# Side-chain changes in a minibinder against Rus Holliday junction resolvase

The starting design was a 94-residue helical minibinder that laid its first and third helices against the Rus Holliday junction resolvase. All structures and binding outcomes described here came from computation, not from experiment.

Target sequence: MNSLTITIPLPARAVSQNSRAHFRVKANATKLQRGIARIQCKKALKGESPPKWKKASIAIHAFFRTKTHPDPANFIGSLKASFDGIEDSGVIENDKNLWPERPTFGTDKDCPHVTLIITEEVEP

Starting design: NEEREDLLELLEQLKIAKELFPGEKVLDIAEKLERAINKLIDIVDNKDDDDDDESKMEKLYDKIDKLIDKLIKEMEKKLEKIIEEEEEEEEEDD

A model of the two together, with the target as the first chain:
Amino acid sequence: MNSLTITIPLPARAVSQNSRAHFRVKANATKLQRGIARIQCKKALKGESPPKWKKASIAIHAFFRTKTHPDPANFIGSLKASFDGIEDSGVIENDKNLWPERPTFGTDKDCPHVTLIITEEVEP
Amino acid sequence: NEEREDLLELLEQLKIAKELFPGEKVLDIAEKLERAINKLIDIVDNKDDDDDDESKMEKLYDKIDKLIDKLIKEMEKKLEKIIEEEEEEEEEDD
């Protein structure tokens, strides 16, 4: 196995409020996002042992309800919890060696989501 | 209102999560989560700096945190059952 495909919900937008309520929502959303990514990786592994890839790339295909989407750099940043979840699952050894590719943005009015394709980078 | 928008996005995450992990127990927990989040949204929409509102919001946030833990645990249990069923089918077929 050298590639794994998962589907996750769109991440929550980043919040830079000093309000306690905003911090609490961000914490809740982060926990959910991380947990879903971990479980989706476990689902894609179908009971196989986690590969612990030392280096991997991740293709990011985001589908928003409308044509409007965030700046690509901000969107990649919003996936930090998902990358943590991929590490938690054992698919990769450490998310510092998970290299994001340029994201793509599409539209799915009925089911906004993100498709992530994690591919092992094999040393030549 | 940024808090309101953040709560709406959490609801959207939850809607997609329900579609990814269909199941009676997962759905039950997700519905409790949605109700708690909607109560928060109602408080935000009608907030007038009442101390009772802050206390209610704090309790709802605590409830949501615990329900997210339960949701994730139940999703994982459902996944483990699906994997076990697939392993049993493979043994029988071949």

Binder helix 1 ran beside the target loop containing P9 and R13 and reached the target's H22, V25 and A29. Binder helix 3 followed the helical stretch of the target from R24 to K43, pairing acidic side chains with arginines and lysines and setting nonpolar ones against L32 and I39. Each step was compared with the parent sequence, meaning the best design up to that point.

## Step 1: I83L

I83L left predicted binding unchanged. Late in binder helix 3, isoleucine had rested against the target's K46 and G47, and leucine did the same. Moving the branch point of the side chain apparently mattered little here.

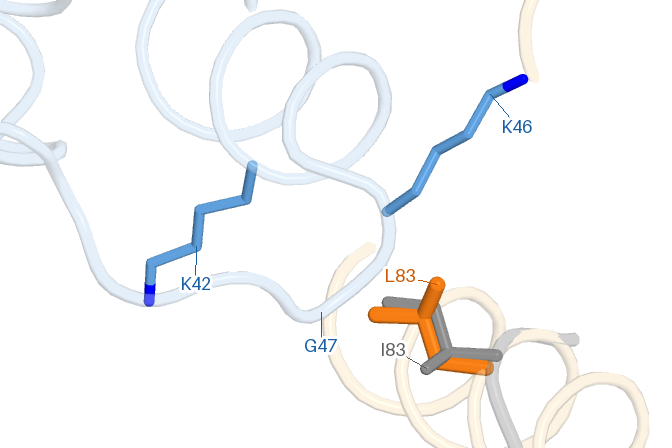
I83L beside target K42, K46 and G47, with the old side chain gray, the new one orange and target residues blue, as in all close-ups. The close-ups each come from a single predicted structure, whose polar contacts are dashed; the text follows the consensus of the predictions, so the two can differ.

## Step 2: E9D

With E9D, the design ranked level with the starting sequence. In binder helix 1, glutamate had packed against target R13, paired with its charge and hydrogen-bonded to its backbone. Aspartate, one methylene shorter, preserved all of this.

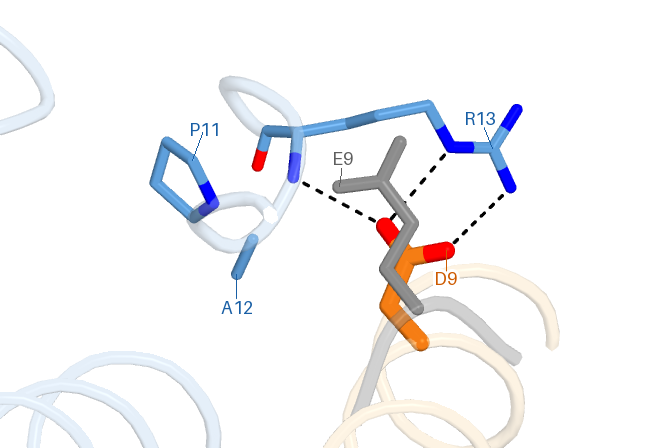
E9D with target P11, A12 and R13.

## Step 3: D6L

D6L ranked higher. The aspartate in binder helix 1 had hydrogen-bonded to target H22 while lying against V25. Leucine gave up that bond and packed against both V15 and V25 of the target. A carboxylate is costly to shield from water, so a nonpolar side chain probably suited these valines better.

Elsewhere, binder E2 met target H22, binder Q13 bonded to the backbone of target L10, and binder M75 reached target I36. D6L was carried forward in the new parent sequence.

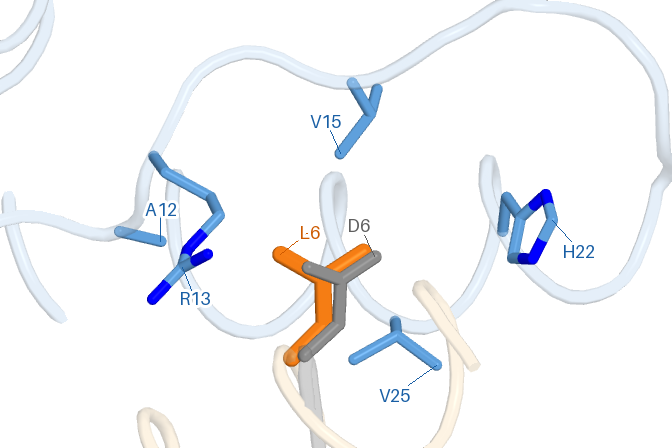
D6L among target A12, R13, V15, H22 and V25.

## Step 4: I16G

Predicted binding was unchanged by I16G. Isoleucine in binder helix 1 had covered target P9 and C111, whereas glycine only grazed P9. Binder Q13 also lost its hold on target P9 and L10, while binder L6 gained contact with target H22. The packing at position 16 seemed dispensable, although gains elsewhere may have offset its loss.

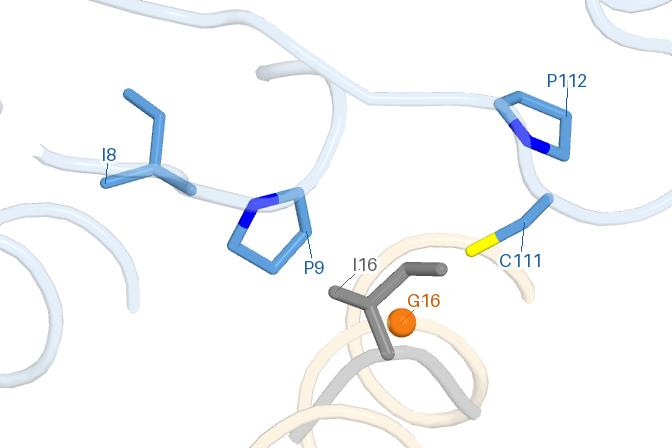
I16G near target I8, P9, C111 and P112.

## Step 5: E80D

E80D ranked about the same as the parent sequence. Glutamate in binder helix 3 had no lasting partner, and aspartate formed a salt bridge with target K42. Exposed ion pairs compete with water, which may explain why the addition brought no clear benefit.

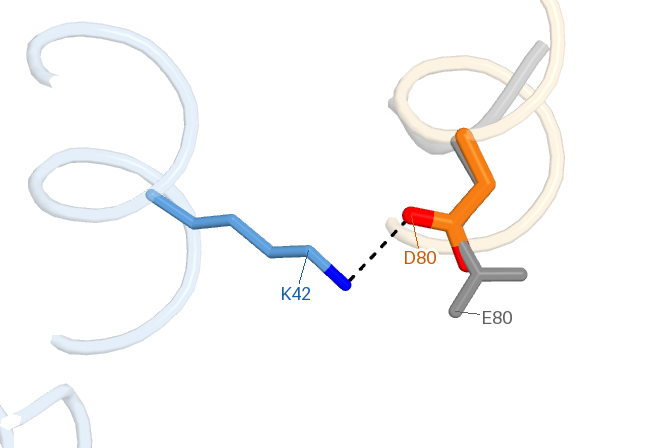
E80D beside target K42.

## Step 6: E9D + I83H

The pair E9D + I83H left the ranking essentially where it was. Binder D9 kept the interactions with target R13 and added packing against A12. Binder H83 lay against target K46 and G47 as isoleucine had, suggesting that this site also accepted a more polar ring.

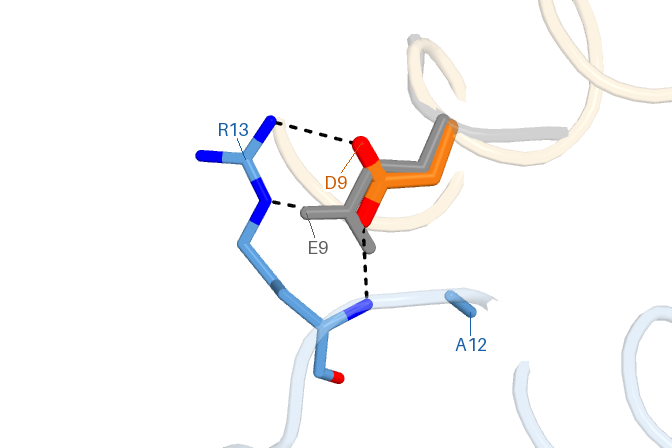
E9D with target A12 and R13.

## Step 7: E2D

E2D made no appreciable difference to predicted binding. At the start of binder helix 1, glutamate had touched target V15 and H22 and bonded to the backbone of S16. Aspartate kept the H22 contact and traded the others for a salt bridge with target R13. Binder E58 meanwhile lost its salt bridges to target R20 and R24, with no evident net cost.

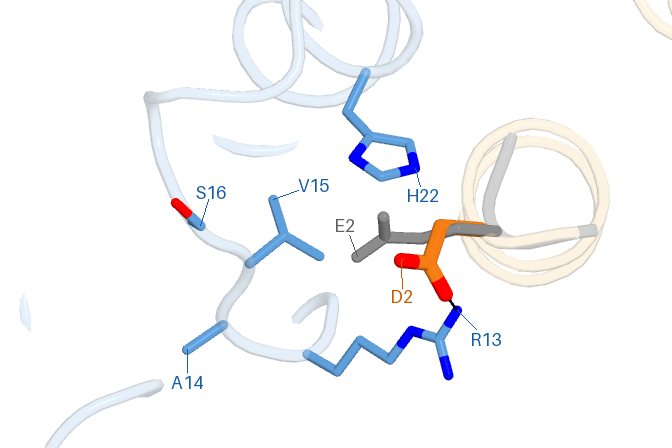
E2D near target R13, A14, V15, S16 and H22.

## Step 8: E9K + E86D

The design carrying E9K + E86D ranked lower. Binder K9 packed against target P11 and A12 but lost the salt bridge, backbone hydrogen bond and packing that glutamate had made with R13. Binder E12 also parted from target R65. At binder position 86, only a faint contact with target K46 disappeared.

Placing a positive charge near an arginine was the likelier cause, given that both acidic residues worked at position 9, but neither change was tested alone.

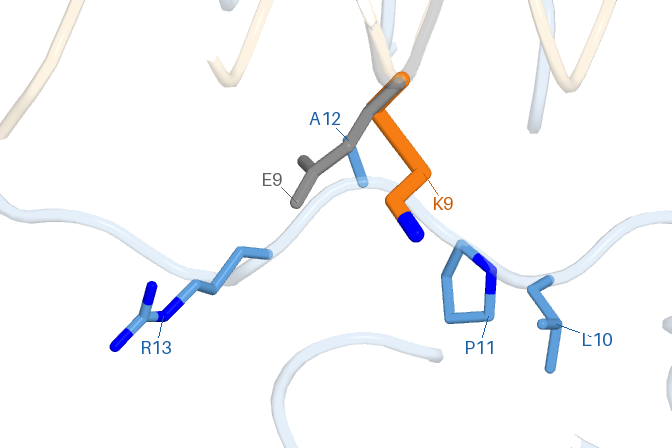
E9K with target L10, P11, A12 and R13.

## Step 9: Q13M

Q13M was predicted to bind about as well as the parent sequence. Glutamine in binder helix 1 had touched target P9 and hydrogen-bonded to the backbone of L10. Methionine lost the bond but spread across target P9, A29, L32 and Q33. Its flexible chain may have recovered in packing what it surrendered in polar contact.

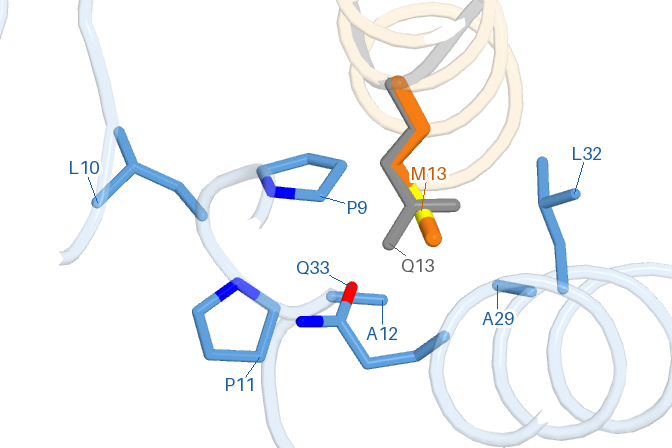
Q13M among target P9, L10, P11, A12, A29, L32 and Q33.

## Step 10: Q13W

Q13W ranked far worse. Tryptophan retained a hydrogen bond to the backbone of target L10 and packed against P11 and L32 in place of P9. Contacts fell away on either side along helix 1: binder E2 left target V15 and H22, and binder L20 left target T7. A space that accepted glutamine and methionine was probably too tight for the rigid indole ring, which may have displaced the helix.

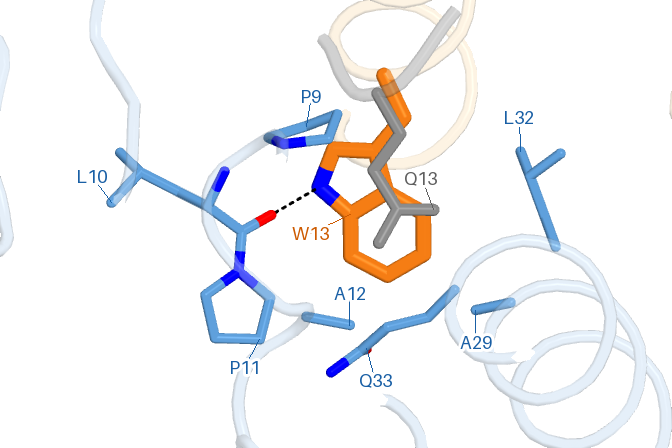
Q13W among target P9, L10, P11, A12, A29, L32 and Q33.

## Step 11: I16G + D65N

Together, I16G + D65N left predicted binding unchanged. Binder G16 again gave up most of the packing on target P9 and C111. In binder helix 3, D65 had paired with target R24 and hydrogen-bonded to N28, while the neutral asparagine bonded to N28 and K31. Hydrogen bonding seemed an adequate substitute for charge in this combination.

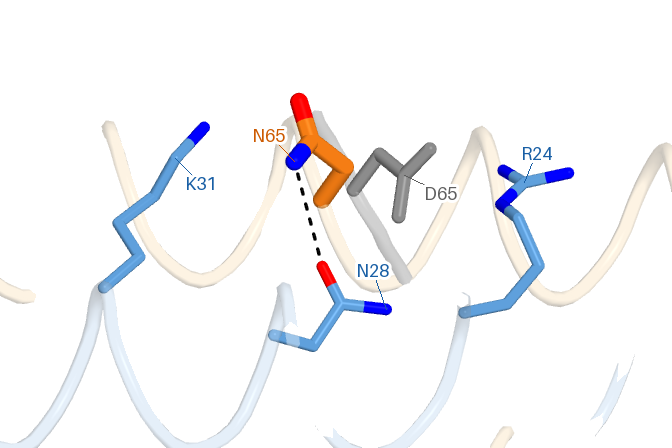
D65N with target R24, N28 and K31.

## Step 12: E76W + L79W

Predicted binding was reduced by E76W + L79W, both in binder helix 3. W76 lay against target R38, I39 and K42 but could not replace the glutamate's salt bridges to R38 and K42. W79 kept the leucine's contacts with target K42 and K43, reaching K46 in place of I39. Binder M75 also lost target I36. Lost charge pairing, crowding by two large rings, or both could have been responsible.

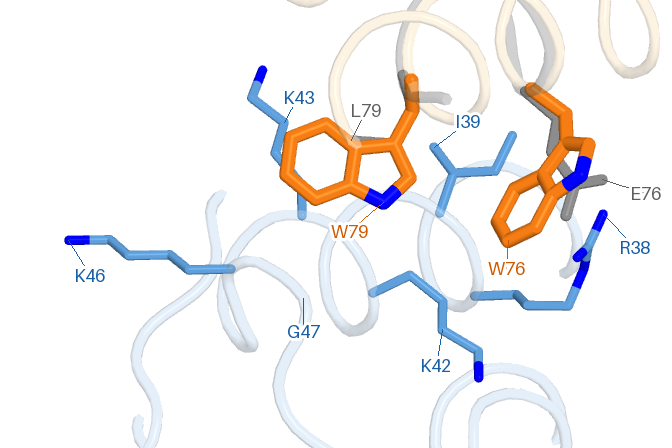
E76W + L79W against target R38, I39, K42, K43, K46 and G47.

## Step 13: E58M + L71K

E58M + L71K ranked far lower. In binder helix 3, methionine abolished the salt bridges from position 58 to target R20 and R24, and only brushed R24. Binder L71 had scarcely touched target L32, and lysine made no persistent contact.

The same salt bridges had vanished harmlessly in steps 7 and 9, so the contacts did not readily explain so large a drop. Lysine may have disturbed the binder's own nonpolar packing, but its effect was not isolated.

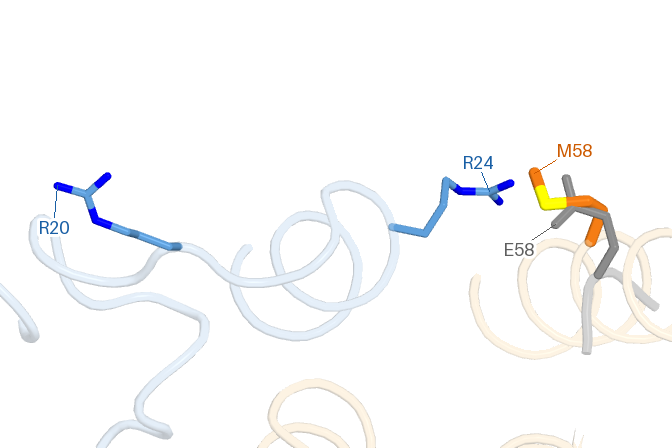
E58M near target R20 and R24.

## Step 14: E9D + L79V

With E9D + L79V, predicted binding was improved. Binder D9 kept its hold on target R13 and added A12, while the smaller V79 retained the leucine's contacts with target I39, K42 and K43. Elsewhere, binder E2 hydrogen-bonded to target S16, binder I16 reached target P112, and binder F21 reached target I36.

The shorter side chains may have let the helices settle more favorably. E9D had been neutral in steps 2 and 6, hinting at a role for valine, but L79V was never tried alone. Both changes joined D6L in the parent sequence.

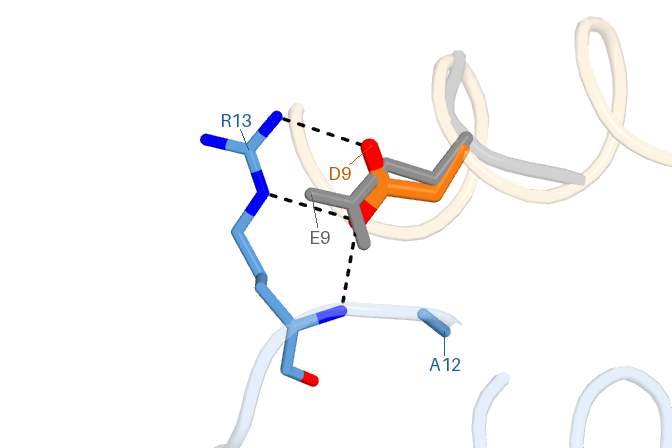
E9D with target A12 and R13.

## Step 15: Q13W

On the new parent sequence, Q13W was predicted to bind far worse. Binder Q13 had been packing against target P9 and A29 and hydrogen-bonding to Q33. Tryptophan touched target P9, A12, L32 and I36 without that bond, and binder E5, L10 and I16 lost packing on target R13, A29 and C111, respectively. As in step 10, the ring seemed to make its own contacts at the expense of the surrounding helix.

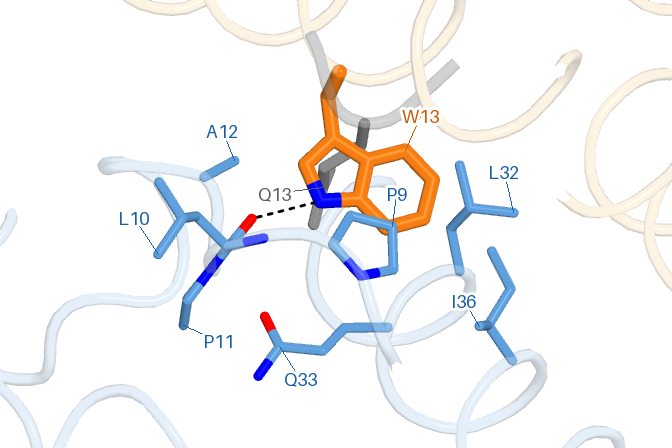
Q13W among target P9, L10, P11, A12, L32, Q33 and I36.

## Step 16: F21Y + V79S

F21Y + V79S ranked alongside the parent sequence. In the binder loop after helix 1, tyrosine kept the phenylalanine's packing on target I39 and Q40, lost I36 and added a hydrogen bond to Q40. Binder S79 lost most of the valine's packing, only skimming target I39 and K43. Either both changes were mild or their effects cancelled.

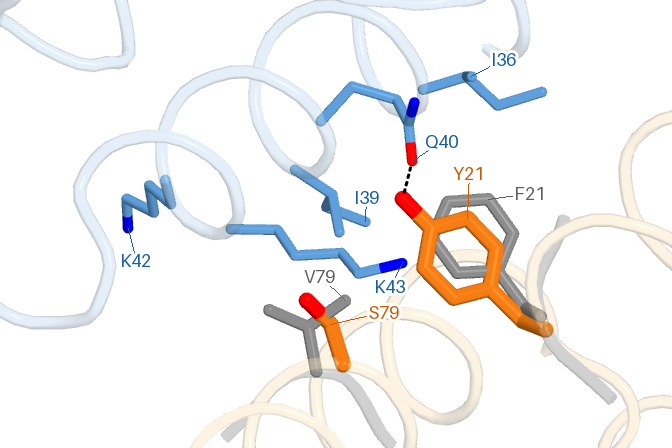
F21Y + V79S near target I36, I39, Q40, K42 and K43.

## Step 17: E5Q + I64V

Predicted binding held steady with E5Q + I64V. Binder Q5 still lay against target R13 but no longer formed a salt bridge, a loss perhaps cushioned by binder D9. In helix 3, binder V64 packed against target N28, which isoleucine had hardly touched.

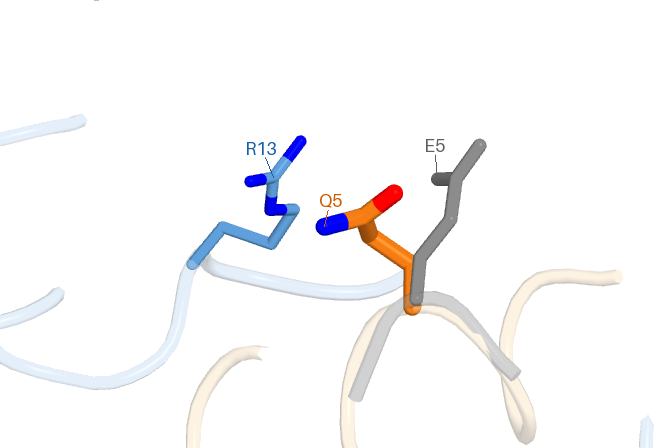
E5Q beside target R13.

## Step 18: D65E

D65E ranked neither better nor worse. The longer binder side chain kept the salt bridge with target R24 and dropped the hydrogen bond to N28. Taken with step 11, this suggested that position 65 could use either kind of polar interaction.

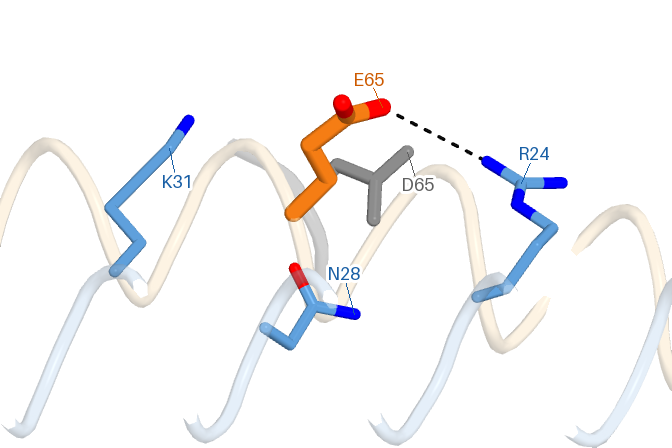
D65E with target R24, N28 and K31.

## Step 19: E58Q + D65E

For E58Q + D65E, predicted binding was unchanged. Binder E58 had only marginal contact with target R24 in this parent sequence, and glutamine hydrogen-bonded to that residue. Binder E65 again kept the R24 salt bridge without the bond to N28. A negative charge at position 58 thus appeared unnecessary here.

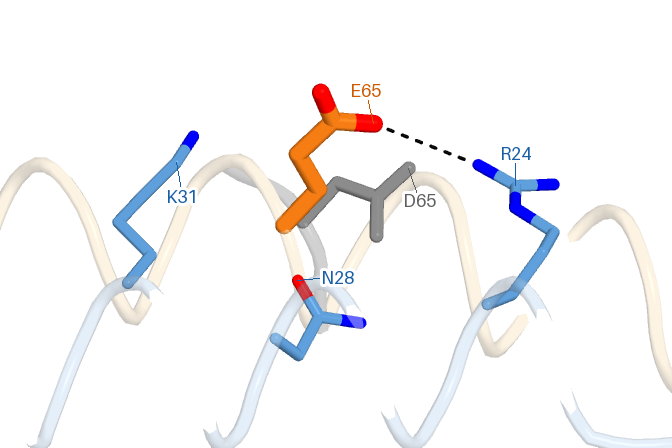
D65E with target R24, N28 and K31.

## The best design and what the target wants

The best design came from step 14 and carried D6L + E9D + L79V. It ranked far higher than the starting design, and its interface was predicted with confidence.

Final sequence: NEERELLLDLLEQLKIAKELFPGEKVLDIAEKLERAINKLIDIVDNKDDDDDDESKMEKLYDKIDKLIDKLIKEMEKKVEKIIEEEEEEEEEDD

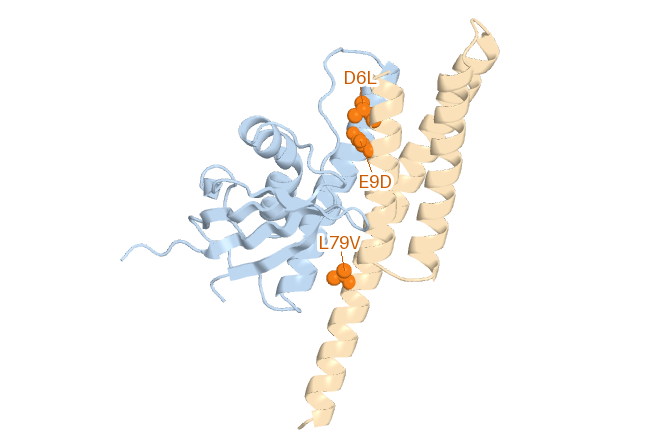
The final complex, with the target pale blue, the binder pale orange and the side chains that differ from the start as orange spheres.

On binder helix 1, the predictions favored leucine over aspartate at position 6, against target V15 and V25. This was the only improvement traced to a single change. They also favored an acidic residue at position 9, facing target R13, and a slender, flexible one such as glutamine or methionine at position 13.

On binder helix 3, the best model placed acidic D62, D65, D69, E76 and E80 against the target's R24, K31, R38 and K42. Binder I68, I72, M75 and V79, together with F21 in the loop, supplied nonpolar packing along the same target helix, especially around I39. A compact side chain suited position 79, although the evidence came from paired changes. Binder positions 2, 5, 16, 64, 65, 80 and 83 tolerated the substitutions tried.

The predictions argued most clearly against tryptophan at binder position 13. They also disfavored E9K + E86D, E76W + L79W and E58M + L71K, without establishing which member of each pair was responsible. Overall, they favored nonpolar side chains of modest size on the target's nonpolar patches, with acidic or polar partners for its arginines and lysines.